Side-chain recognition between a minibinder and a protein adenylyltransferase

The target is a protein adenylyltransferase, or possibly one domain of it: MKTFQEIREILTENKEKIQGTYKVKKLGIFGSYVRGEQREDSDVDVLVTFEEPVSLLKLVNFENYLQDMTGTKMDVVPEKSIRPELRDIILDEVIYI

The starting binder is a 92-residue miniprotein: SRALRARVRAAFDHVRGMPLTNPRAYKDAVKNLLRLLQALEARPDLSADDRRLIAEVLRYFDLNKADKVFYYLGGKDPDGDSNFVFVGPENQ

Predicted starting complex, target first:
Amino acid sequence: MKTFQEIREILTENKEKIQGTYKVKKLGIFGSYVRGEQREDSDVDVLVTFEEPVSLLKLVNFENYLQDMTGTKMDVVPEKSIRPELRDIILDEVIYI
Amino acid sequence: SRALRARVRAAFDHVRGMPLTNPRAYKDAVKNLLRLLQALEARPDLSADDRRLIAEVLRYFDLNKADKVFYYLGGKDPDGDSNFVFVGPENQ
């Protein structure tokens, strides 16, 4: 199981490729990995903003791409998909790459 | 092949018929459909029927953009699991 810092390092090292390949404006990590509360079976929660709206197919393809890159299960969430009541909670803890 | 096209059709029909009560199951079904669609798209000899099915699937998900599908994590409860609330595509 990788730590938050290990995942952050991998994503940071590949930031330009990620942004160019998938038209990503912002990429951040939140949830249990940021809080150090992850379990062995926990997904890494990733917040994304795309330059243009993407299909659900493209979203899951991007999720697979990050999973292959990091060797860790990913759950990629577009910022616009956050329910309003949770937005502040997530945005207060997110660490952007 | 016709077999791969049939599998894509079945996976697509499965996604469209899923109840919107289990976000992980829905996302997994979409991933399976994507895998099969990519395998079909990779064939060198796409038939007209193959192209029509591919276009149909892409059009469906173009009309149902990812920002119309709500995800959230509510943090951990005392038992330690993240919560998801999933609202599927508006056209289902």
């Amino acid at each position: 199981m990788k730590t938050f810092q290990e995942i952050r390092e991998i994503l940071t090292e590949n930031k330009e490729k990620i942004q160019g390949t998938y038209k990503v404006k912002k990429l951040g990590i939140f949830g249990s990995y940021v809080r150090g509360e992850q379990r062995e079976d926990s997904d890494v929660d990733v917040l994304v903003t795309f330059e243009e709206p993407v299909s659900l197919l493209k979203l899951v393809n991007f999720e697979n791409y990050l999973q292959d890159m990091t060797g860790t299960k990913m759950d990629v969430v577009p910022e616009k998909s956050i329910r309003p009541e949770l937005r502040d909670i997530i945005l207060d803890e997110v660490i952007y790459i | 092949s016709r077999a791969l096209r049939a599998r894509v059709r079945a996976a697509f029909d499965h996604v469209r018929g899923m109840p919107l009560t289990n976000p992980r199951a829905y996302k997994d079904a979409v991933k399976n459909l994507l895998r099969l669609l990519q395998a079909l798209e990779a064939r060198p000899d796409l038939s007209a029927d193959d192209r029509r099915l591919i276009a149909e699937v892409l059009r469906y998900f173009d009309l149902n953009k990812a920002d119309k599908v709500f995800y959230y994590l509510g943090g951990k409860d005392p038992d330690g699991d993240s919560n998801f609330v999933f609202v599927g595509p508006e056209n289902q």

The site combines a hydrophobic patch, around target L56, L57, L59 and V60, with charged surroundings. The binder's second helix lays Y26, V30 and L34 on the patch, while its R24, K27 and K31 form salt bridges among target D43, E63 and D75. In a binder loop, A66 pairs its backbone with that of target V54, and binder V85 rests against target R83. All structures and binding changes here are computational predictions, not measurements. Each round mutates the best design so far, called the incumbent.

Once N64Y is introduced in round 1, the predicted interaction strengthens. The binder's asparagine only grazes target L56, whereas the tyrosine forms a backbone-to-backbone hydrogen bond with it, and neighboring binder K65 settles against target P53. Since the bond uses main-chain atoms, the tyrosine probably helps by repositioning the loop. This variant becomes the incumbent.

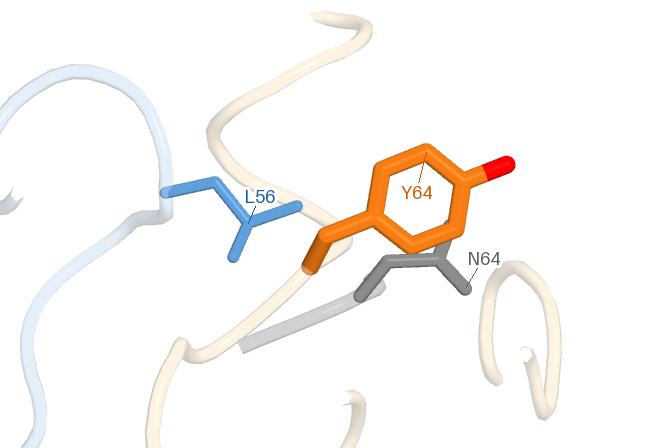
N64Y beside target L56, with the old side chain gray, the new one orange and the target residue blue. Dashes in these pictures mark polar contacts in a single prediction; only those that persist from model to model count as bonds in the text.

Following F84Y in round 2, the complex shows essentially unchanged predicted binding. On the binder's second strand, phenylalanine has no stable partner, while tyrosine lies against target D75 and hydrogen-bonds to it. The new bond may only repay the cost of stripping water from two polar groups. The incumbent stays.

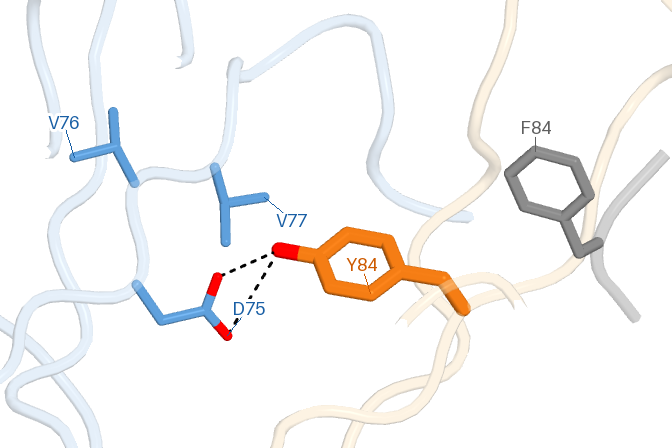
F84Y near target D75, V76 and V77, with the old binder laid onto the new pose.

Round 3 flags D67G+L73V for a possible loss of affinity. In the incumbent, these loop residues lean on target K80 and R83, respectively. The variant cannot be placed reliably, so its contacts are unknown. Glycine may loosen one loop and valine may shorten the other's reach, but the effects are not separated. Neither mutation is kept.

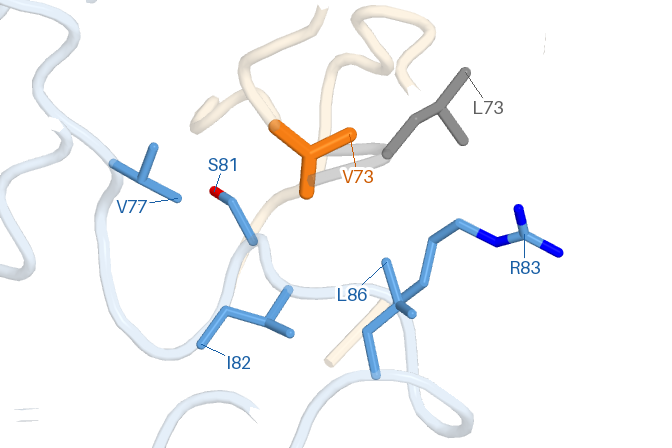
L73V near target V77, S81, I82, R83 and L86, with the variant laid onto the earlier pose.

Judged against the incumbent, the K31T variant of round 4 has a firmer predicted hold. This helix position gives up packing with target V60 and E63, and its salt bridge to the latter, for a hydrogen bond to target N64. Elsewhere, binder F70 meets target P78 and S81, and binder S82 bonds to target D75, although binder F61 and K65 lose some packing. The benefit may come from this wider adjustment. K31T is carried forward.

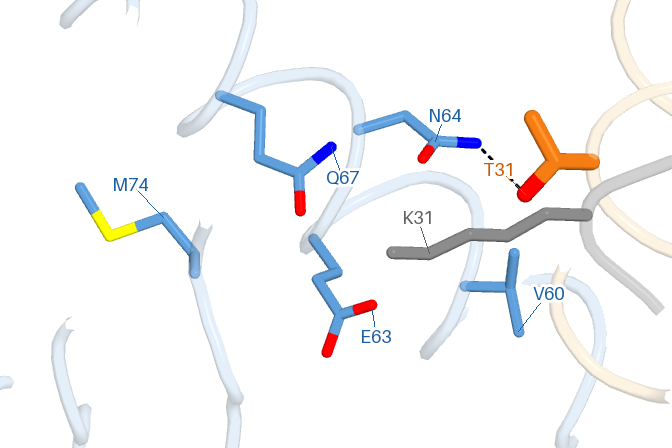
K31T among target V60, E63, N64, Q67 and M74.

Versus the incumbent, Y72W+D79M in round 5 is predicted to bind worse. On the binder's first strand, tryptophan keeps tyrosine's contacts with target F30, V77 and I90 and its backbone bond to target S81. In the loop, methionine loses aspartate's faint contact with target D41. The contacts give no clear explanation, though a crowded ring or an exposed methionine could be costly. Both mutations are dropped.

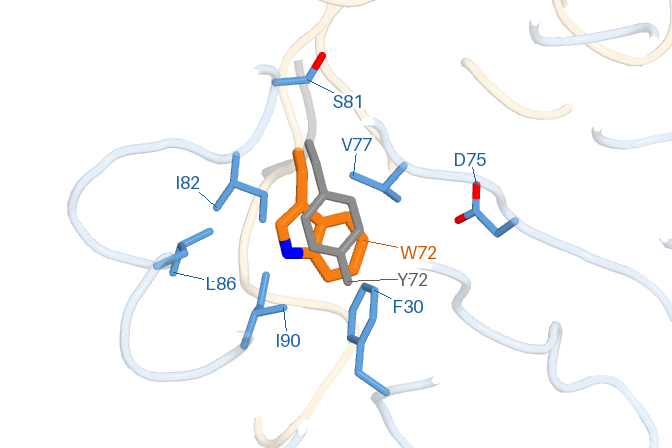
Y72W with nearby target residues, including F30, V77, S81 and I90.

Once L34A+Y71E is introduced in round 6, the modelled interaction strengthens. Alanine largely withdraws from target L57, V60 and N61, where leucine packs, while binder V30 and F70 gain contact with target L56. On the first strand, a tyrosine that skims target S81 becomes a glutamate that lies along target R83 and forms a salt bridge with it. Charge pairing is a plausible cause, but the smaller helix residue may also improve the fit. Both mutations enter the incumbent.

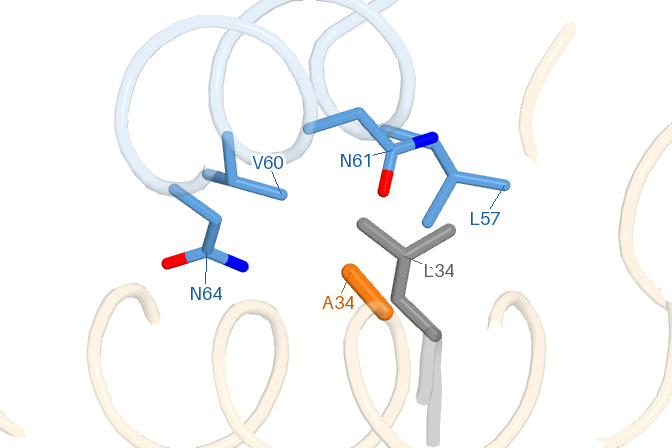
L34A facing target L57, V60, N61 and N64.

Following A34L+A66E in round 7, the complex shows severely impaired predicted binding. In the incumbent, A34 sits lightly on the target helix, and A66 nestles against target V54 and L59 beside its backbone bond. The variant has no dependable pose. Because earlier incumbents accommodate leucine at position 34, suspicion falls on the glutamate, which would push bulk and charge into a close, nonpolar contact. The incumbent keeps both alanines.

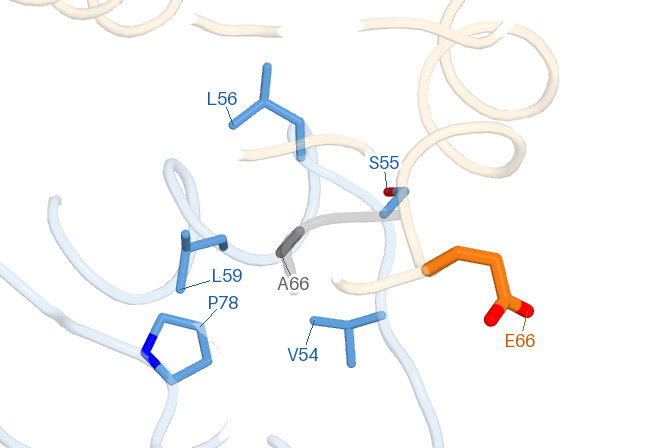
A66E near target V54, S55, L56, L59 and P78, with the variant laid onto the earlier pose.

Round 8 flags K65P+F84Y for a possible gain in affinity. Proline, like the lysine before it, only brushes target V54, S55 and L56. Tyrosine adds a hydrogen bond to target D75, which the phenylalanine by now already touches. F84Y alone is neutral in round 2, so loop stiffening by proline may matter, although the background has also changed. The pair is carried forward.

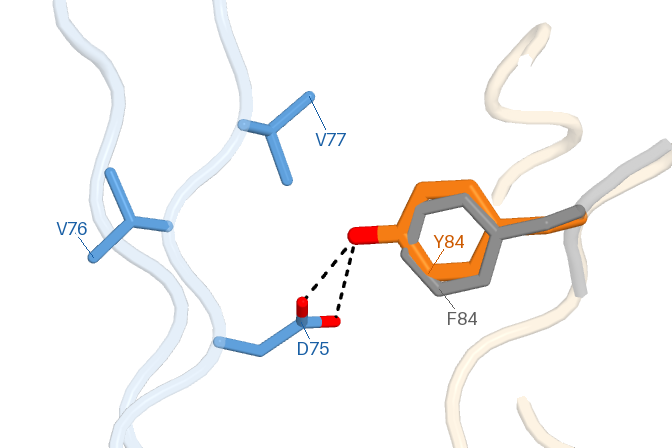
F84Y beside target D75, V76 and V77.

Judged against the incumbent, Y26H+L73M in round 9 has a looser computed hold. Binder Y26 presses on target L56, which the smaller, more polar histidine scarcely reaches. Methionine preserves leucine's contact with target R83. Thinner cover over the hydrophobic patch is a reasonable explanation, but the more flexible methionine could share the blame. The variant is set aside.

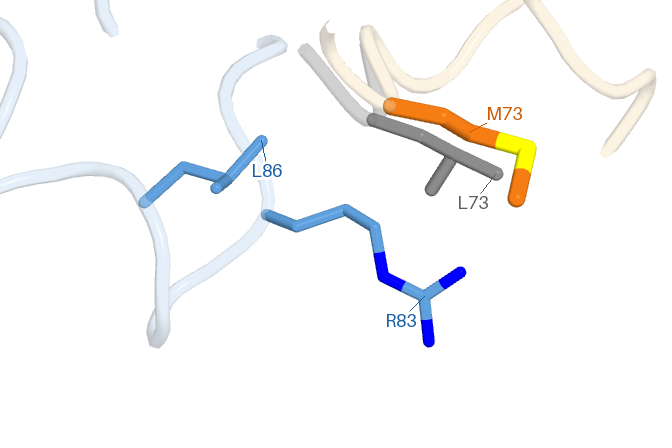
L73M beside target R83 and L86.

Versus the incumbent, F70S+Y72S in round 10 is expected to bind worse. Binder F70 covers target L56, while binder Y72 lies against target F30, V77, I82 and I90 and makes backbone bonds to target S81 and R83. Serine 70 finds a hydrogen bond to target S81, but serine 72 holds nothing steadily. The binder shifts, and its E71, L73 and Y84 lose interactions too, suggesting that one or both rings position this whole region. The incumbent stands.

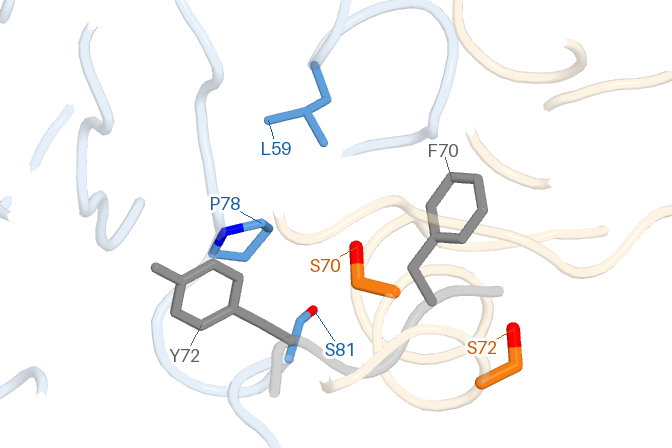
F70S+Y72S near target L59, P78 and S81, with the old binder laid onto the new pose.

Once Y64F+V85F is introduced in round 11, the predicted interaction persists much as before. Phenylalanine 64 retains the backbone bond to target L56, which suggests that the tyrosine hydroxyl is dispensable. Binder position 85 goes from a marginal contact with target R83 to no lasting contact, so the added ring finds no partner. Neither mutation is adopted.

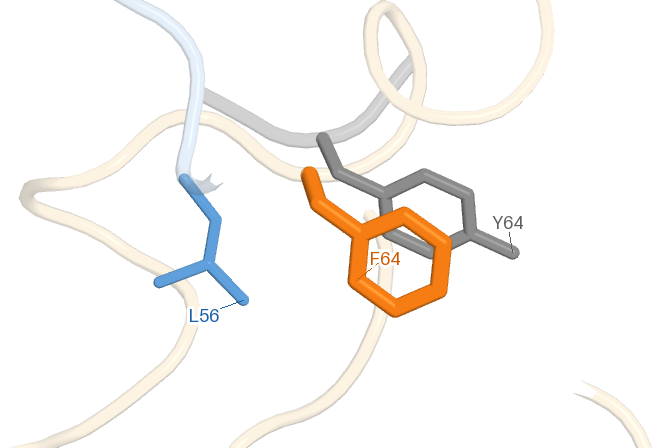
Y64F beside target L56.

Following S82P+E90L in round 12, the complex shows about the same computed binding. Proline replaces serine's hydrogen bond to target D75 with simple packing, and binder position 90 has no steady partner in either form. The serine's bond therefore appears replaceable. The incumbent is unchanged.

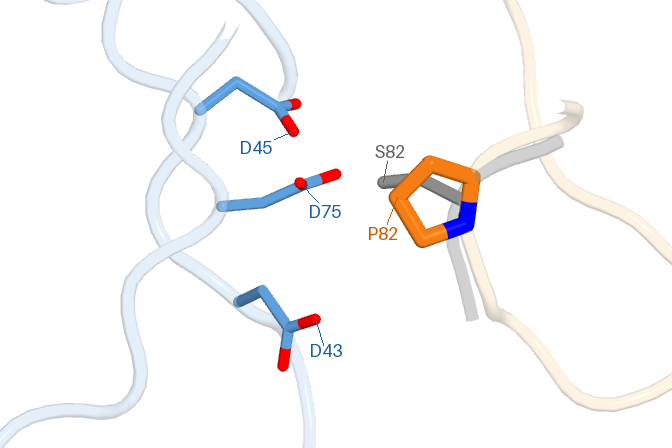
S82P near target D43, D45 and D75.

Round 13 flags R35I+V57W for a large predicted loss of affinity. Binder R35 lies along target N64 and pairs with target D68, while V57, on the binder's third helix, just reaches target L57. No trustworthy pose emerges for the variant. Isoleucine cannot make the salt bridge, and tryptophan may be too bulky for valine's place, so either could be responsible. Both are discarded.

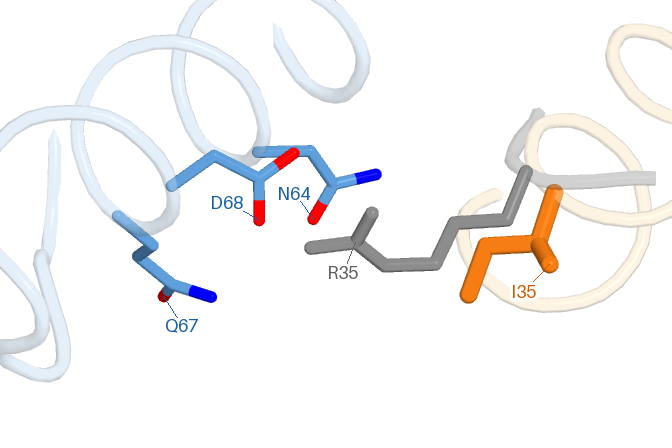
R35I facing target N64, Q67 and D68.

Judged against the incumbent, T31K+V85E in round 14 has a firmer modelled hold. Threonine, which loses its hydrogen bond in round 6, now makes only glancing contacts. The restored lysine spans target V60, E63 and N64, with a salt bridge to E63 and a backbone hydrogen bond involving N64. Glutamate 85 turns valine's slight touch on target R83 into a second salt bridge to that arginine. Since round 4 favors threonine over lysine, either the glutamate supplies the gain or the preference at position 31 depends on its surroundings. Both mutations are kept.

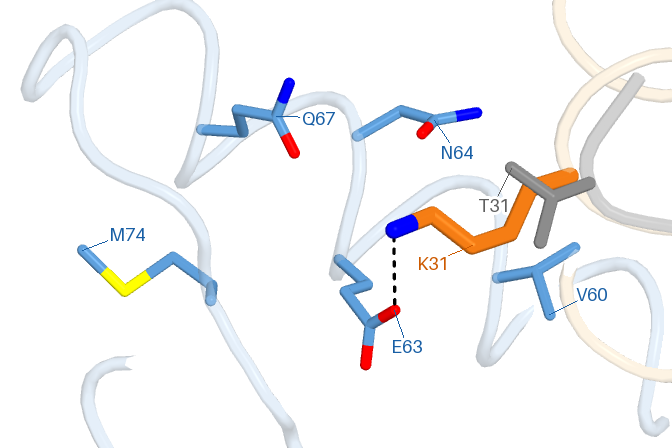
T31K among target V60, E63, N64, Q67 and M74.

Versus the incumbent, R35N+K76N in round 15 is predicted to bind worse. Two salt bridges disappear, from binder R35 to target D68 and from binder K76 to target D45. Asparagine 35 hydrogen-bonds to target N64, while asparagine 76 merely grazes the target's own R35. Short, neutral amides seem a poor substitute for long cations at one or both positions. The incumbent remains.

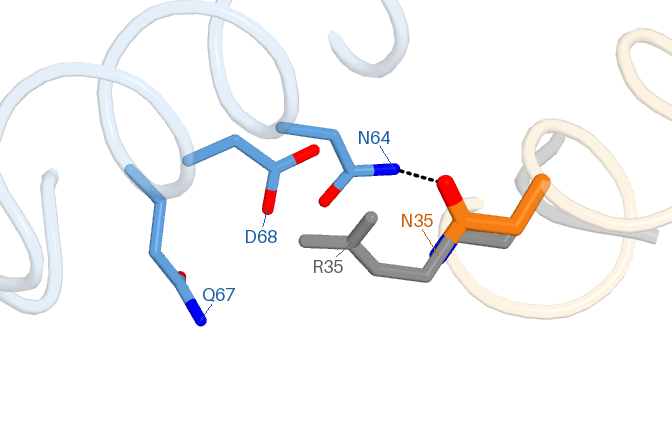
R35N facing target N64, Q67 and D68.

Once F70M is introduced in round 16, the predicted interaction weakens. Phenylalanine rests on target L56, whereas methionine turns to target L59 and P78, and the binder moves. Despite some new contacts, binder E71 loses its salt bridge to target R83, and binder Y72 parts from target F30. This single mutation suggests that hydrophobicity alone is insufficient here and that the rigid ring helps align the strand. It is not retained.

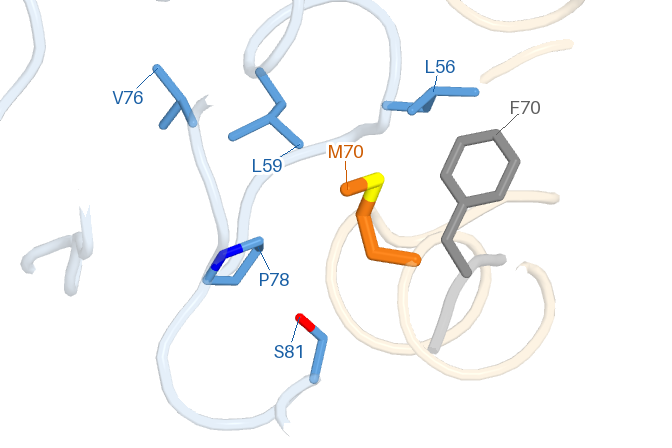
F70M among target L56, L59, V76, P78 and S81.

The best design overall is the incumbent from round 14. It differs from the start by L34A+N64Y+K65P+Y71E+F84Y+V85E and is predicted to bind far better: SRALRARVRAAFDHVRGMPLTNPRAYKDAVKNLARLLQALEARPDLSADDRRLIAEVLRYFDLYPADKVFEYLGGKDPDGDSNYEFVGPENQ

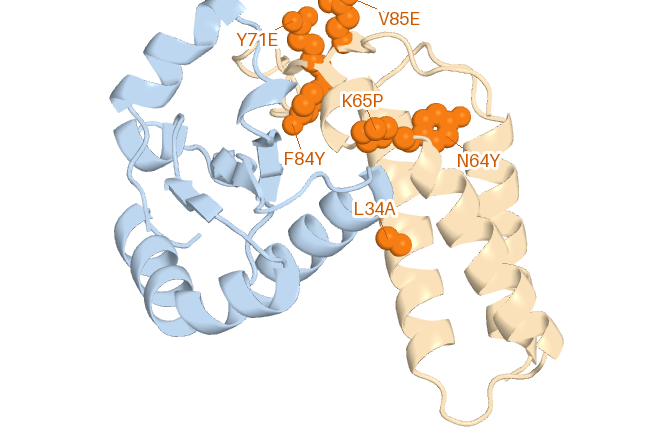
The whole final complex, with the target pale blue, the binder pale orange and side chains that differ from the start as orange spheres.

The predictions favor a binder that surrounds target L56 with nonpolar side chains, here V30, F61, V69 and F70, and sets Y72 against target F30, V77, I82 and I90. Phenylalanine is preferred to methionine at binder position 70. The adjoining loop fares best with an aromatic residue at 64 and a small alanine at 66, which make backbone bonds to target L56 and V54, and possibly with proline between them.

Around this center, the predictions favor complementary charge: binder glutamates at 71 and 85 for target R83, and long basic side chains at 24, 27, 35 and 76 for target D43, E63, D75, D68 and D45. Binder position 31 can take lysine or threonine, depending on context. Most of the evidence comes from paired mutations, so the cautions are provisional: avoid charge at binder position 66, extra bulk at 57 or 72, serines in place of the first strand's rings, loss of the cations at 35 and 76, and replacement of Y26, D67 or L73.